The target is a phytocyanin domain-containing protein from Oryzinae, or possibly one domain of it.

Target sequence: MGVMGWPNYKPFRAGDVLLFKYKAGQHNVVVMRDPVAYSLCRQFPPNATTYSSGDDRVTLAHGMTFFLCNVSDHCTNGMMMVVTAS

Starting nanobody, numbered sequentially rather than by an antibody scheme: QVQLQESGGGLVQAGGSLRLSCAASGHTSSLYVVGWFRQAPGKEREFVGAIWWSDGSTSYADSVKDRFTISRDNAKNTVYLEMNNLKPEDTAVYYCAASENEIIVLRGGGYFDYWGQGTQVTVSS

Folding the sequences together gives this model.
């Protein structure tokens, strides 16, 4: 799961819905608002949400949202991203 | 440097079927996702479904799930939208769009890099 070619000229807005498509069982999507927990890859606050269906639709809130995959070593190998929505 | 051309639109009776085509040309090796969107008069453009170029997996809007199927022909750089059991509320201009990003934004489609001109689908009762 990676991000390539994000549209530079159309920034994200609150209410935008991201679709994460992958084979279920190979990845997940952990969504959080905490930059420290995100940087650690393995300790998540109670309000982090985990999606694992392989067809995950995540609505962006205002501000920064942090995404990672916590399967195996995927997060420490770089399967993570941050988006900012206004 | 990618051009998209839709074809196959037209008038069809409710309950009928129609297949749309999206022919891609240019630097198509940069594409990760091809999606279909539609826009009825006075409404926002809405997501219909998409196909991921690398593995052929698909995802659909709930309103068309089980009625519409997206497929592709890699040899011809063409993506198809097969629409079955059509309803009057499916009436819209249908657009294909392509993204150089694997993660897509469903609302409005504003982050797709390339767009076709659209093809009209009209479903009569």
């Amino acid at each position: 799961m990676g991000v390539m070619g994000w549209p530079n000229y159309k920034p994200f807005r609150a209410g935008d819905v991201l679709l994460f498509k992958y084979k279920a069982g190979q990845h997940n999507v952990v969504v959080m608002r905490d930059p420290v927990a995100y940087s650690l890859c393995r300790q998540f606050p109670p309000n982090a949400t985990t999606y694992s269906s392989g067809d995950d639709r995540v609505t962006l809130a205002h501000g920064m949202t942090f995404f990672l995959c916590n399967v195996s070593d995927h997060c420490t190998n770089g399967m993570m991203m941050v988006v900012t929505a206004s | 440097q990618v051009q998209l051309q839709e074809s196959g639109g037209g008038l069809v009776q409710a309950g009928g079927s129609l297949r749309l085509s999206c022919a891609a040309s240019g630097h198509t090796s940069s594409l990760y996702v091809v999606g279909w969107f539609r826009q009825a008069p006075g409404k926002e453009r809405e997501f219909v479904g998409a196909i991921w170029w690398s593995d052929g997996s698909t995802s659909y809007a709930d309103s068309v799930k089980d009625r519409f199927t997206i497929s592709r022909d890699n040899a011809k750089n063409t993506v198809y939208l097969e629409m079955n059991n059509l309803k009057p509320e499916d009436t819209a201009v249908y657009y294909c769009a392509a993204s150089e990003n694997e993660i897509i934004v469903l609302r409005g489609g504003g982050y797709f890099d390339y767009w076709g001109q659209g093809t009209q689908v009209t479903v009569s009762s």

All structures and effects on binding described here are computed predictions, not measurements.

## Candidate 1: I104G/D113Y

With I104G/D113Y, predicted binding is much weaker than for the starting design, which is the current lead. The binder's Ile104, in CDR3, rests against target Leu19, and their backbones are hydrogen-bonded, while binder Asp113 only grazes target Gly5. The candidate has no reliable pose. Glycine removes a hydrophobic side chain and loosens the backbone, making it the likelier cause, though neither replacement is tested alone.

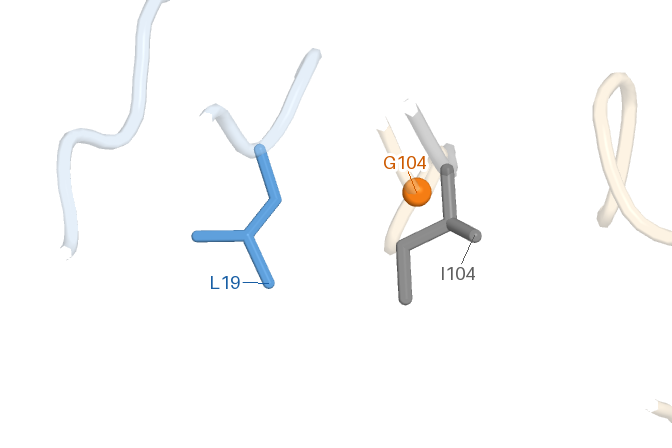
I104G beside target Leu19, with the old side chain in gray, the new one in orange and target residues in blue. Each close-up shows one of several predicted models, with close polar atoms joined by dashes; the text counts only contacts that most of the models share.

## Candidate 2: N101A/G110Y

N101A/G110Y is a poorer predicted binder than the current lead. In CDR3, Asn101 hydrogen-bonds to the backbone of target Met4 and lies against target Trp6, while Gly110 brushes target Lys10. Alanine cannot make that side-chain bond, and tyrosine adds bulk where there was none. Either could explain why the complex becomes uncertain.

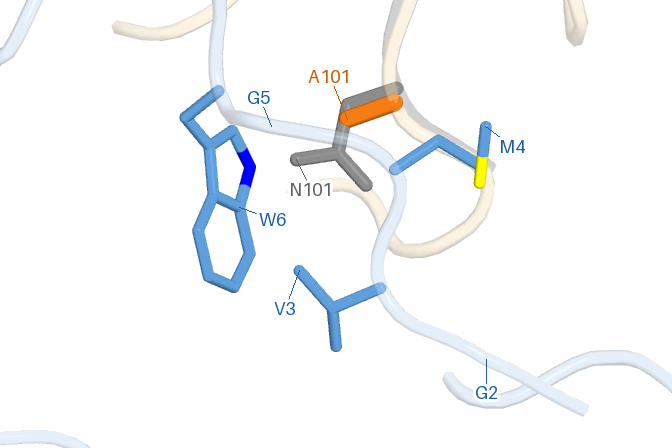
N101A with target residues Gly2 to Trp6.

## Candidate 3: R107D/G110W

R107D/G110W is predicted to impair binding, and yields no dependable pose. The binder's Arg107 skims the target from Ala14 to Val17, so the replacement puts a negative charge near target Asp16, where it may be repelled. Binder Gly110 again receives a large ring, which may fit poorly, but the two effects cannot be separated.

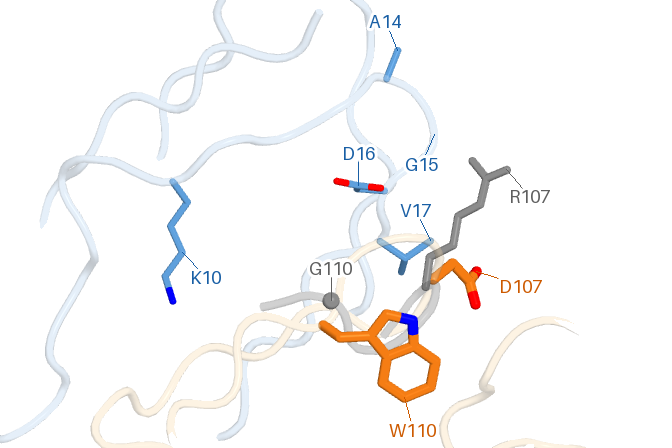
R107D/G110W with target Lys10 and Ala14 to Val17.

## Candidate 4: G109R

G109R leaves predicted affinity about the same. Neither glycine nor arginine at this CDR3 position holds a lasting contact with the target. Nearby, binder Arg107 gains a backbone hydrogen bond and packing with target Val17, and binder Tyr111 gains a backbone bond to target Lys10, while binder Val105 loses touch with target Asp16. These shifts bring no net benefit, and the current lead stays.

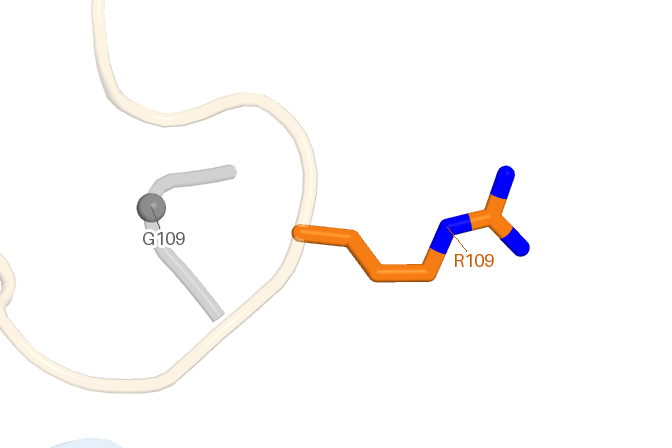
G109R, with the old binder laid onto the new pose and no target residue close enough to draw.

## Candidate 5: T58S/F112A

Predicted affinity decreases sharply with T58S/F112A, and the binder cannot be placed with confidence. Thr58, in CDR2, bonds to target Lys21 through its backbone, which serine could also do. Binder Phe112 has no stable target contact, so the contacts do not explain the loss. Its ring may support the shape of CDR3.

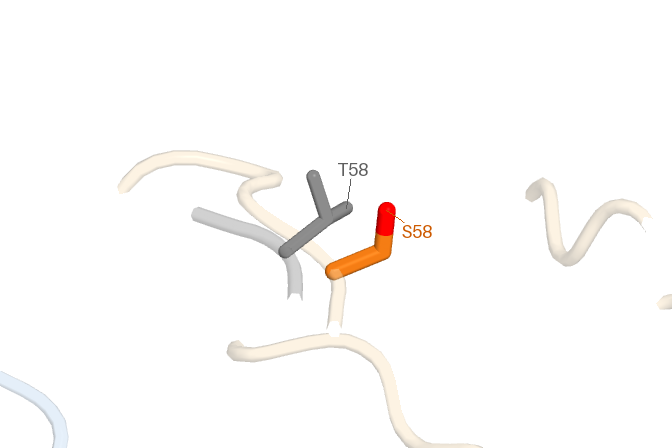
T58S, with no target residue close enough to draw.

## Candidate 6: I104V/Y111W

I104V/Y111W is a far poorer predicted binder, with no trustworthy pose. Valine shortens the binder side chain that covers target Leu19. Binder Tyr111 lies along target Lys10, Pro11 and Phe12 and hydrogen-bonds to the backbone of the first two, and tryptophan is larger and lacks its hydroxyl. Both replacements look conservative, yet at least one appears to disturb a close fit.

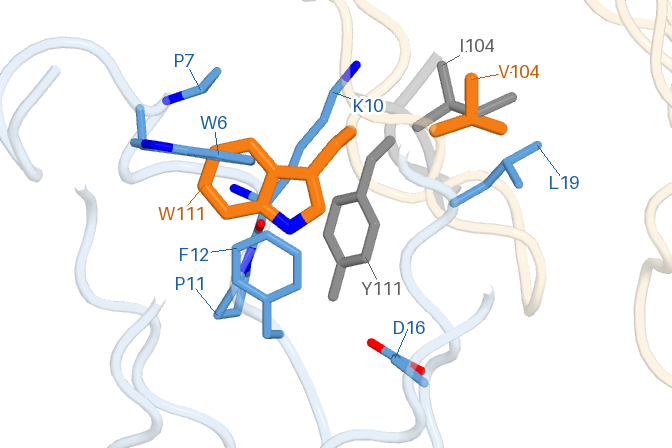
I104V/Y111W with target residues including Lys10, Pro11, Phe12 and Leu19.

## Candidate 7: N101A/L106M

For N101A/L106M, predicted binding is weaker and the pose is unresolved. The binder's Leu106 pairs its backbone with target Val17 and nestles among target Val17, Leu19 and Arg57. Methionine is still hydrophobic, but longer and more flexible. N101A also appears in candidate 2, which casts suspicion on it without clearing the methionine.

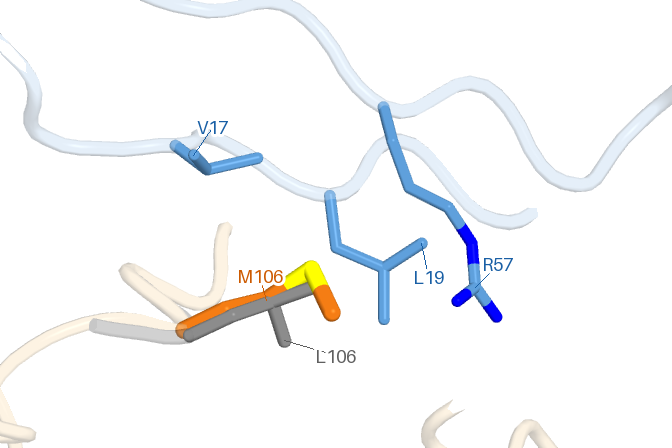
L106M with target Val17, Leu19 and Arg57.

## Candidate 8: I103K/L106E

I103K/L106E is predicted to impair binding severely. Binder Ile103 sits against a hydrophobic cluster of target Trp6, Phe20 and Met81, and binder Leu106 covers target Val17 and Leu19. Burying charges on these surfaces is probably costly, even with target Arg57 near the glutamate. No reliable complex emerges.

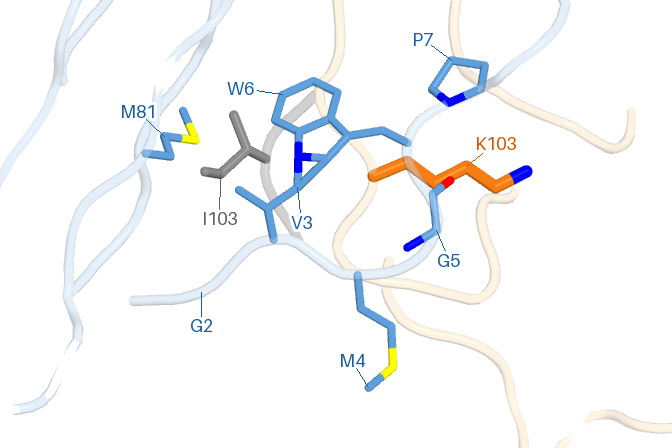
I103K laid onto the earlier design's pose, with target Gly2 to Pro7 and Met81.

## Candidate 9: N101W

N101W alone decreases predicted affinity. Tryptophan replaces the small amide that bonds to the backbone of target Met4 and touches target Trp6, and the pose becomes uncertain. Lost hydrogen bonding, crowding or both could be responsible.

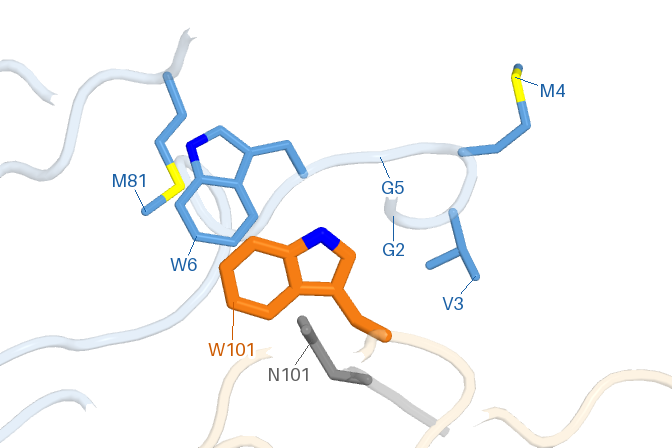
N101W with target Gly2 to Trp6 and Met81.

## Candidate 10: L106V

With L106V, predicted binding is stronger, and this candidate becomes the current lead. Valine keeps the backbone bond to target Val17 and the packing against Val17 and Leu19, giving up only target Arg57. Neighboring binder Arg107 now lies against Val17 and forms a backbone bond with it. A compact, β-branched residue favors an extended backbone and may seat CDR3 better along the target strand. Candidate 4 gains the same Arg107 contacts without benefit, so they are unlikely to be the whole explanation.

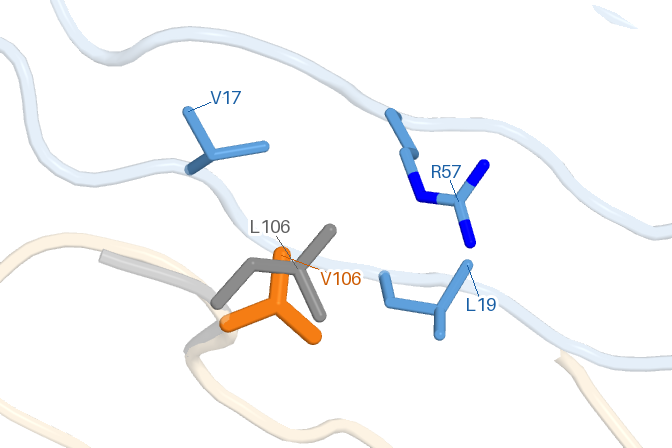
L106V with target Val17, Leu19 and Arg57.

## Candidate 11: S59T/I104W

Predicted binding is far weaker for S59T/I104W, which has no dependable pose. Ser59, in CDR2, hydrogen-bonds to target Asp55 and Arg57, and threonine keeps a hydroxyl while adding a methyl group. Tryptophan is the more drastic change, and may be too large for binder position 104, where the backbone pairs with target Leu19. Neither effect is isolated.

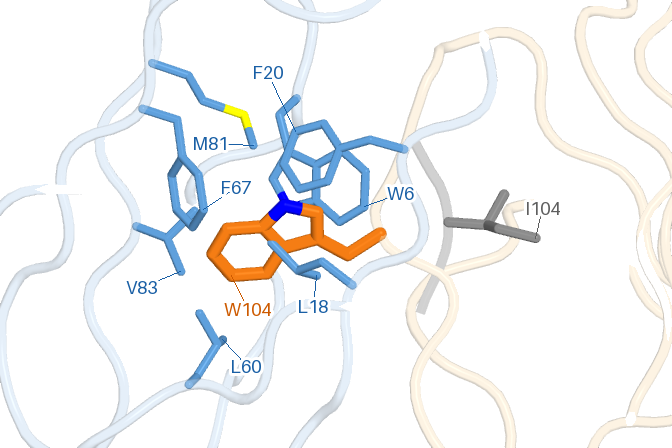
I104W laid onto the earlier design's pose, with target residues including Trp6, Leu18, Phe20 and Met81.

## Candidate 12: W53L

W53L makes no appreciable difference to predicted binding and is not kept. Neither side chain at this CDR2 position engages the target steadily, which may be why the change is tolerated. The only contact gained is between binder Tyr111 and target Asp16.

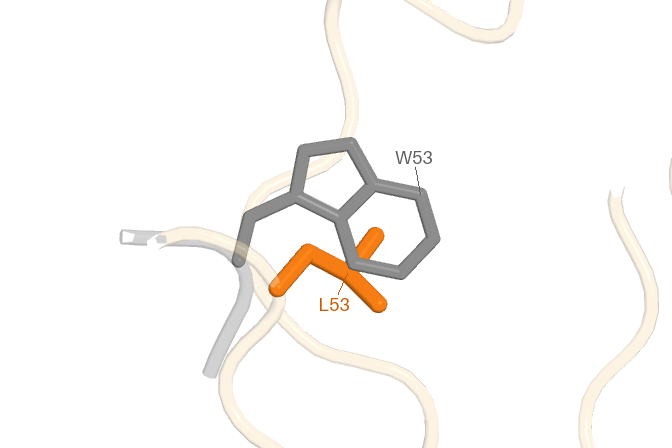
W53L, with no target residue close enough to draw.

## Candidate 13: S59I/N101L

S59I/N101L greatly decreases predicted affinity, and the binder has no settled placement. Isoleucine removes the hydroxyl that bonds to target Asp55 and Arg57 and puts hydrophobic bulk beside those charges. Binder Asn101, which in the current lead only grazes target Pro7, also turns hydrophobic. Either replacement may account for the loss.

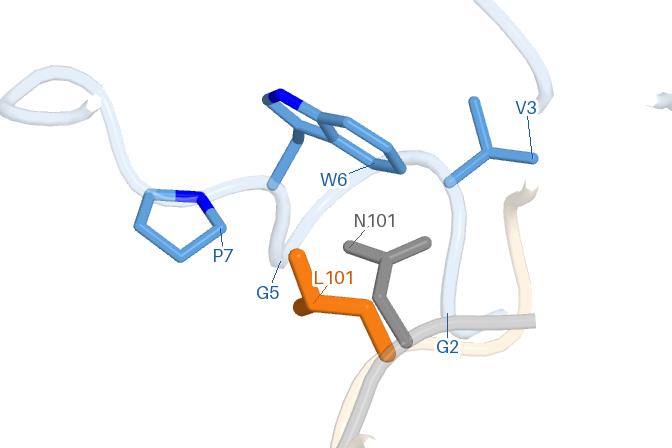
N101L laid onto the earlier design's pose, with target Gly2, Val3, Gly5, Trp6 and Pro7.

## Candidate 14: Y32K/W53L

Y32K/W53L is a better predicted binder and becomes the current lead. Neither position 32, in CDR1, nor position 53 has a lasting target contact before or after. W53L alone is neutral and produces the same new contact between binder Tyr111 and target Asp16. The gain therefore points to Y32K, alone or in combination with W53L, although the contacts do not explain it.

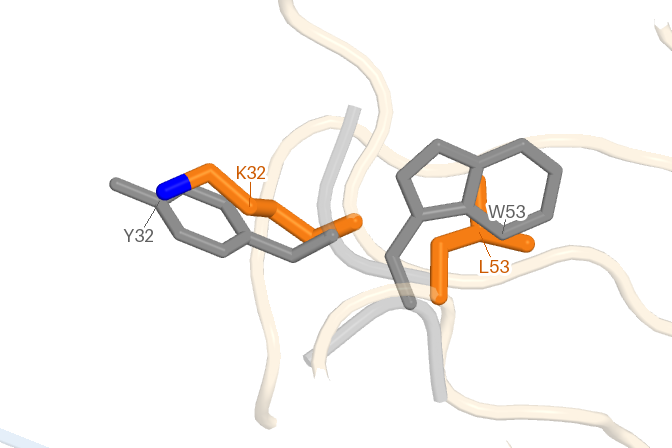
Y32K/W53L, with no target residue close enough to draw.

## Candidate 15: S59A

Predicted affinity holds steady with S59A, so the current lead stays. Alanine loses the hydrogen bonds to target Asp55 and Arg57, and only brushes those residues and target Leu19. The bonds thus appear to contribute little, perhaps because water satisfies these charged groups about as well. A missing hydroxyl alone is unlikely to explain candidate 13.

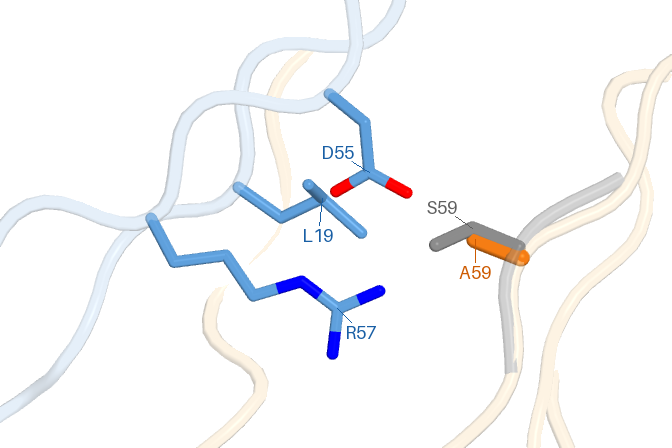
S59A with target Leu19, Asp55 and Arg57.

## Candidate 16: G109R/D113W

G109R/D113W is predicted to improve binding and takes over as the current lead. Binder Gly109 only skims target Asp16, whereas Arg109 lies against target Arg13 despite their like charges, as arginines can when they stack. Binder Trp113 has no stable contact, where aspartate grazes target Lys10. Binder Phe112 now meets target Phe12 as binder Val105 leaves it, and binder Tyr111 loses its hydrogen bond and packing with target Asp16.

A resettling of CDR3 may explain the gain. G109R alone is neutral in the starting design, but that background differs, so neither replacement can take the credit.

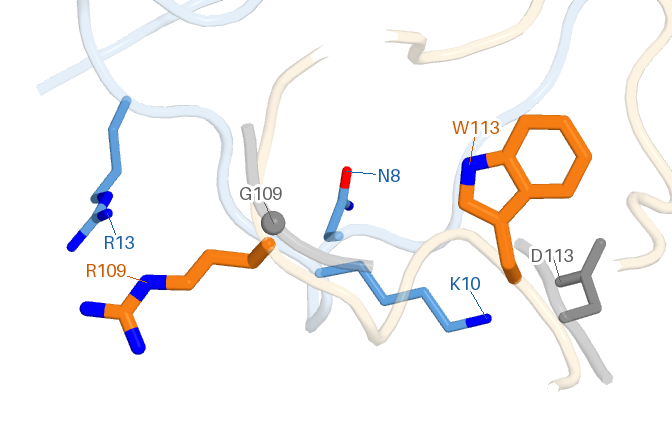
G109R/D113W with target Asn8, Lys10 and Arg13.

## Candidate 17: I103T

I103T is about as good a predicted binder as the current lead and is not carried forward. Threonine still rests against target Trp6 and Phe20 but no longer reaches target Met81. A smaller, uncharged, β-branched side chain seems sufficient here.

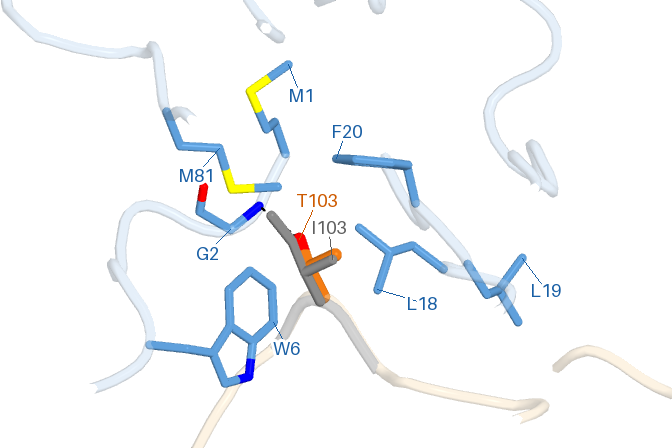
I103T with target residues including Trp6, Phe20 and Met81.

## Candidate 18: Y111D/F112L

With Y111D/F112L, predicted affinity decreases steeply and the binder adopts a different pose. Tyr111 lies against target Lys10 and Pro11 and hydrogen-bonds to both, whereas aspartate holds no lasting contact. Binder Phe112 sits against target Trp6 and Phe12, whereas leucine ends up at target Met81. The aromatic pair probably anchors this end of CDR3, though each ring's share is unknown.

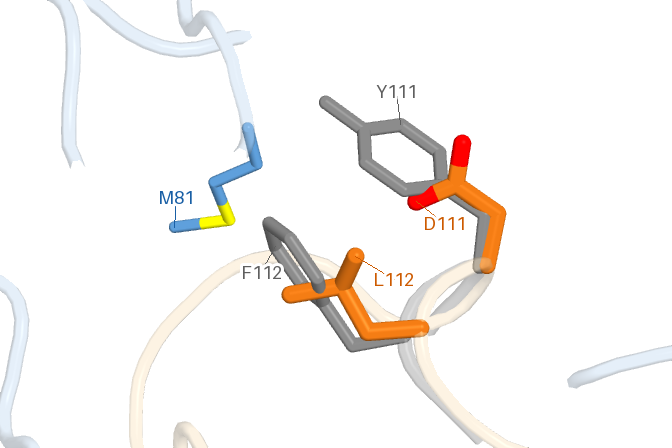
Y111D/F112L near target Met81, with the old binder laid onto the new pose.

## Candidate 19: N101S/V105I

N101S/V105I weakens predicted binding. Serine keeps the contact that binder Asn101 makes with target Trp6. Binder Val105 lightly touches target Trp6, Phe12, Val17 and Leu18, and isoleucine presses more fully against Phe12 and Leu18. The contacts do not explain the loss, but they show that closer packing need not mean a better prediction.

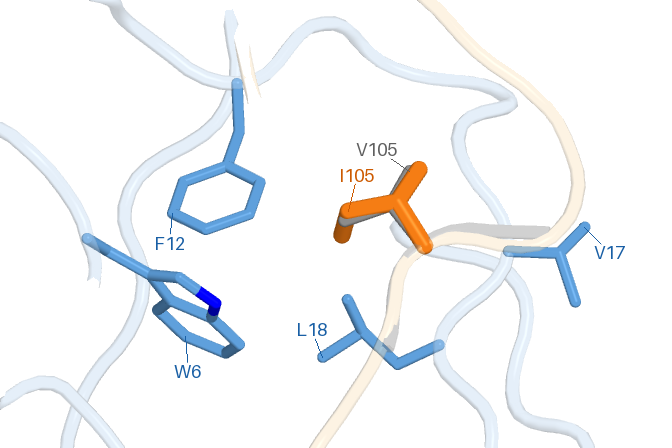
V105I with target Trp6, Phe12, Val17 and Leu18.

## The best design and what the target favors

Candidate 16 is the best design overall, carrying Y32K/W53L/L106V/G109R/D113W. Its predicted binding is much stronger than that of the starting design, and its interface is modelled with confidence.

Final sequence: QVQLQESGGGLVQAGGSLRLSCAASGHTSSLKVVGWFRQAPGKEREFVGAIWLSDGSTSYADSVKDRFTISRDNAKNTVYLEMNNLKPEDTAVYYCAASENEIIVVRGRGYFWYWGQGTQVTVSS

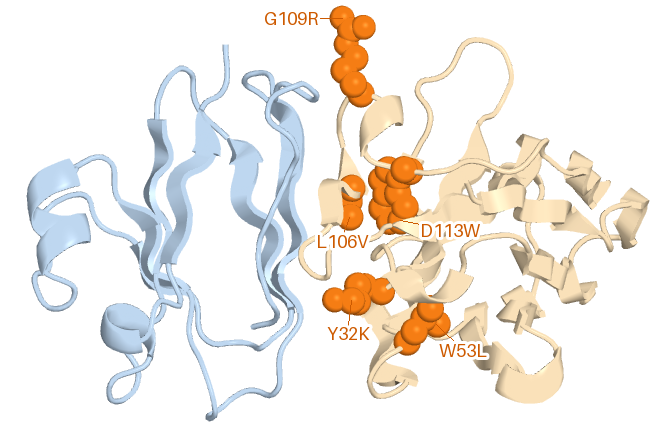
The final complex, with the target in pale blue, the binder in pale orange and side chains that differ from the start as orange spheres.

The predictions favor a CDR3 that runs along the target's Val17 to Leu19 strand, with backbone hydrogen bonds from binder positions 104, 106 and 107. They favor isoleucine at 104 and compact valine at 106. Binder position 103 meets target Trp6 and Phe20 and accepts isoleucine or threonine. Binder Tyr111 and Phe112 supply aromatic rings for target Lys10, Pro11, Trp6 and Phe12, and asparagine is the safest choice at 101, since every candidate that replaces it is a poorer predicted binder.

Outside CDR3, binder Phe47 and Trp52 help cover target Leu19, and the backbones of binder Thr58 and Tyr60 bond to target Lys21 and Arg57. These are largely untested, while binder position 59 accepts serine or alanine. Positions with no direct contact are also worth varying, as the gain with Y32K/W53L shows.

The predictions disfavor tryptophan at binder position 101. On the less certain evidence of paired replacements, they also disfavor charges at 103 and 106, resizing Ile104, aspartate at 107, large rings at 110, and replacing Tyr111 or Phe112.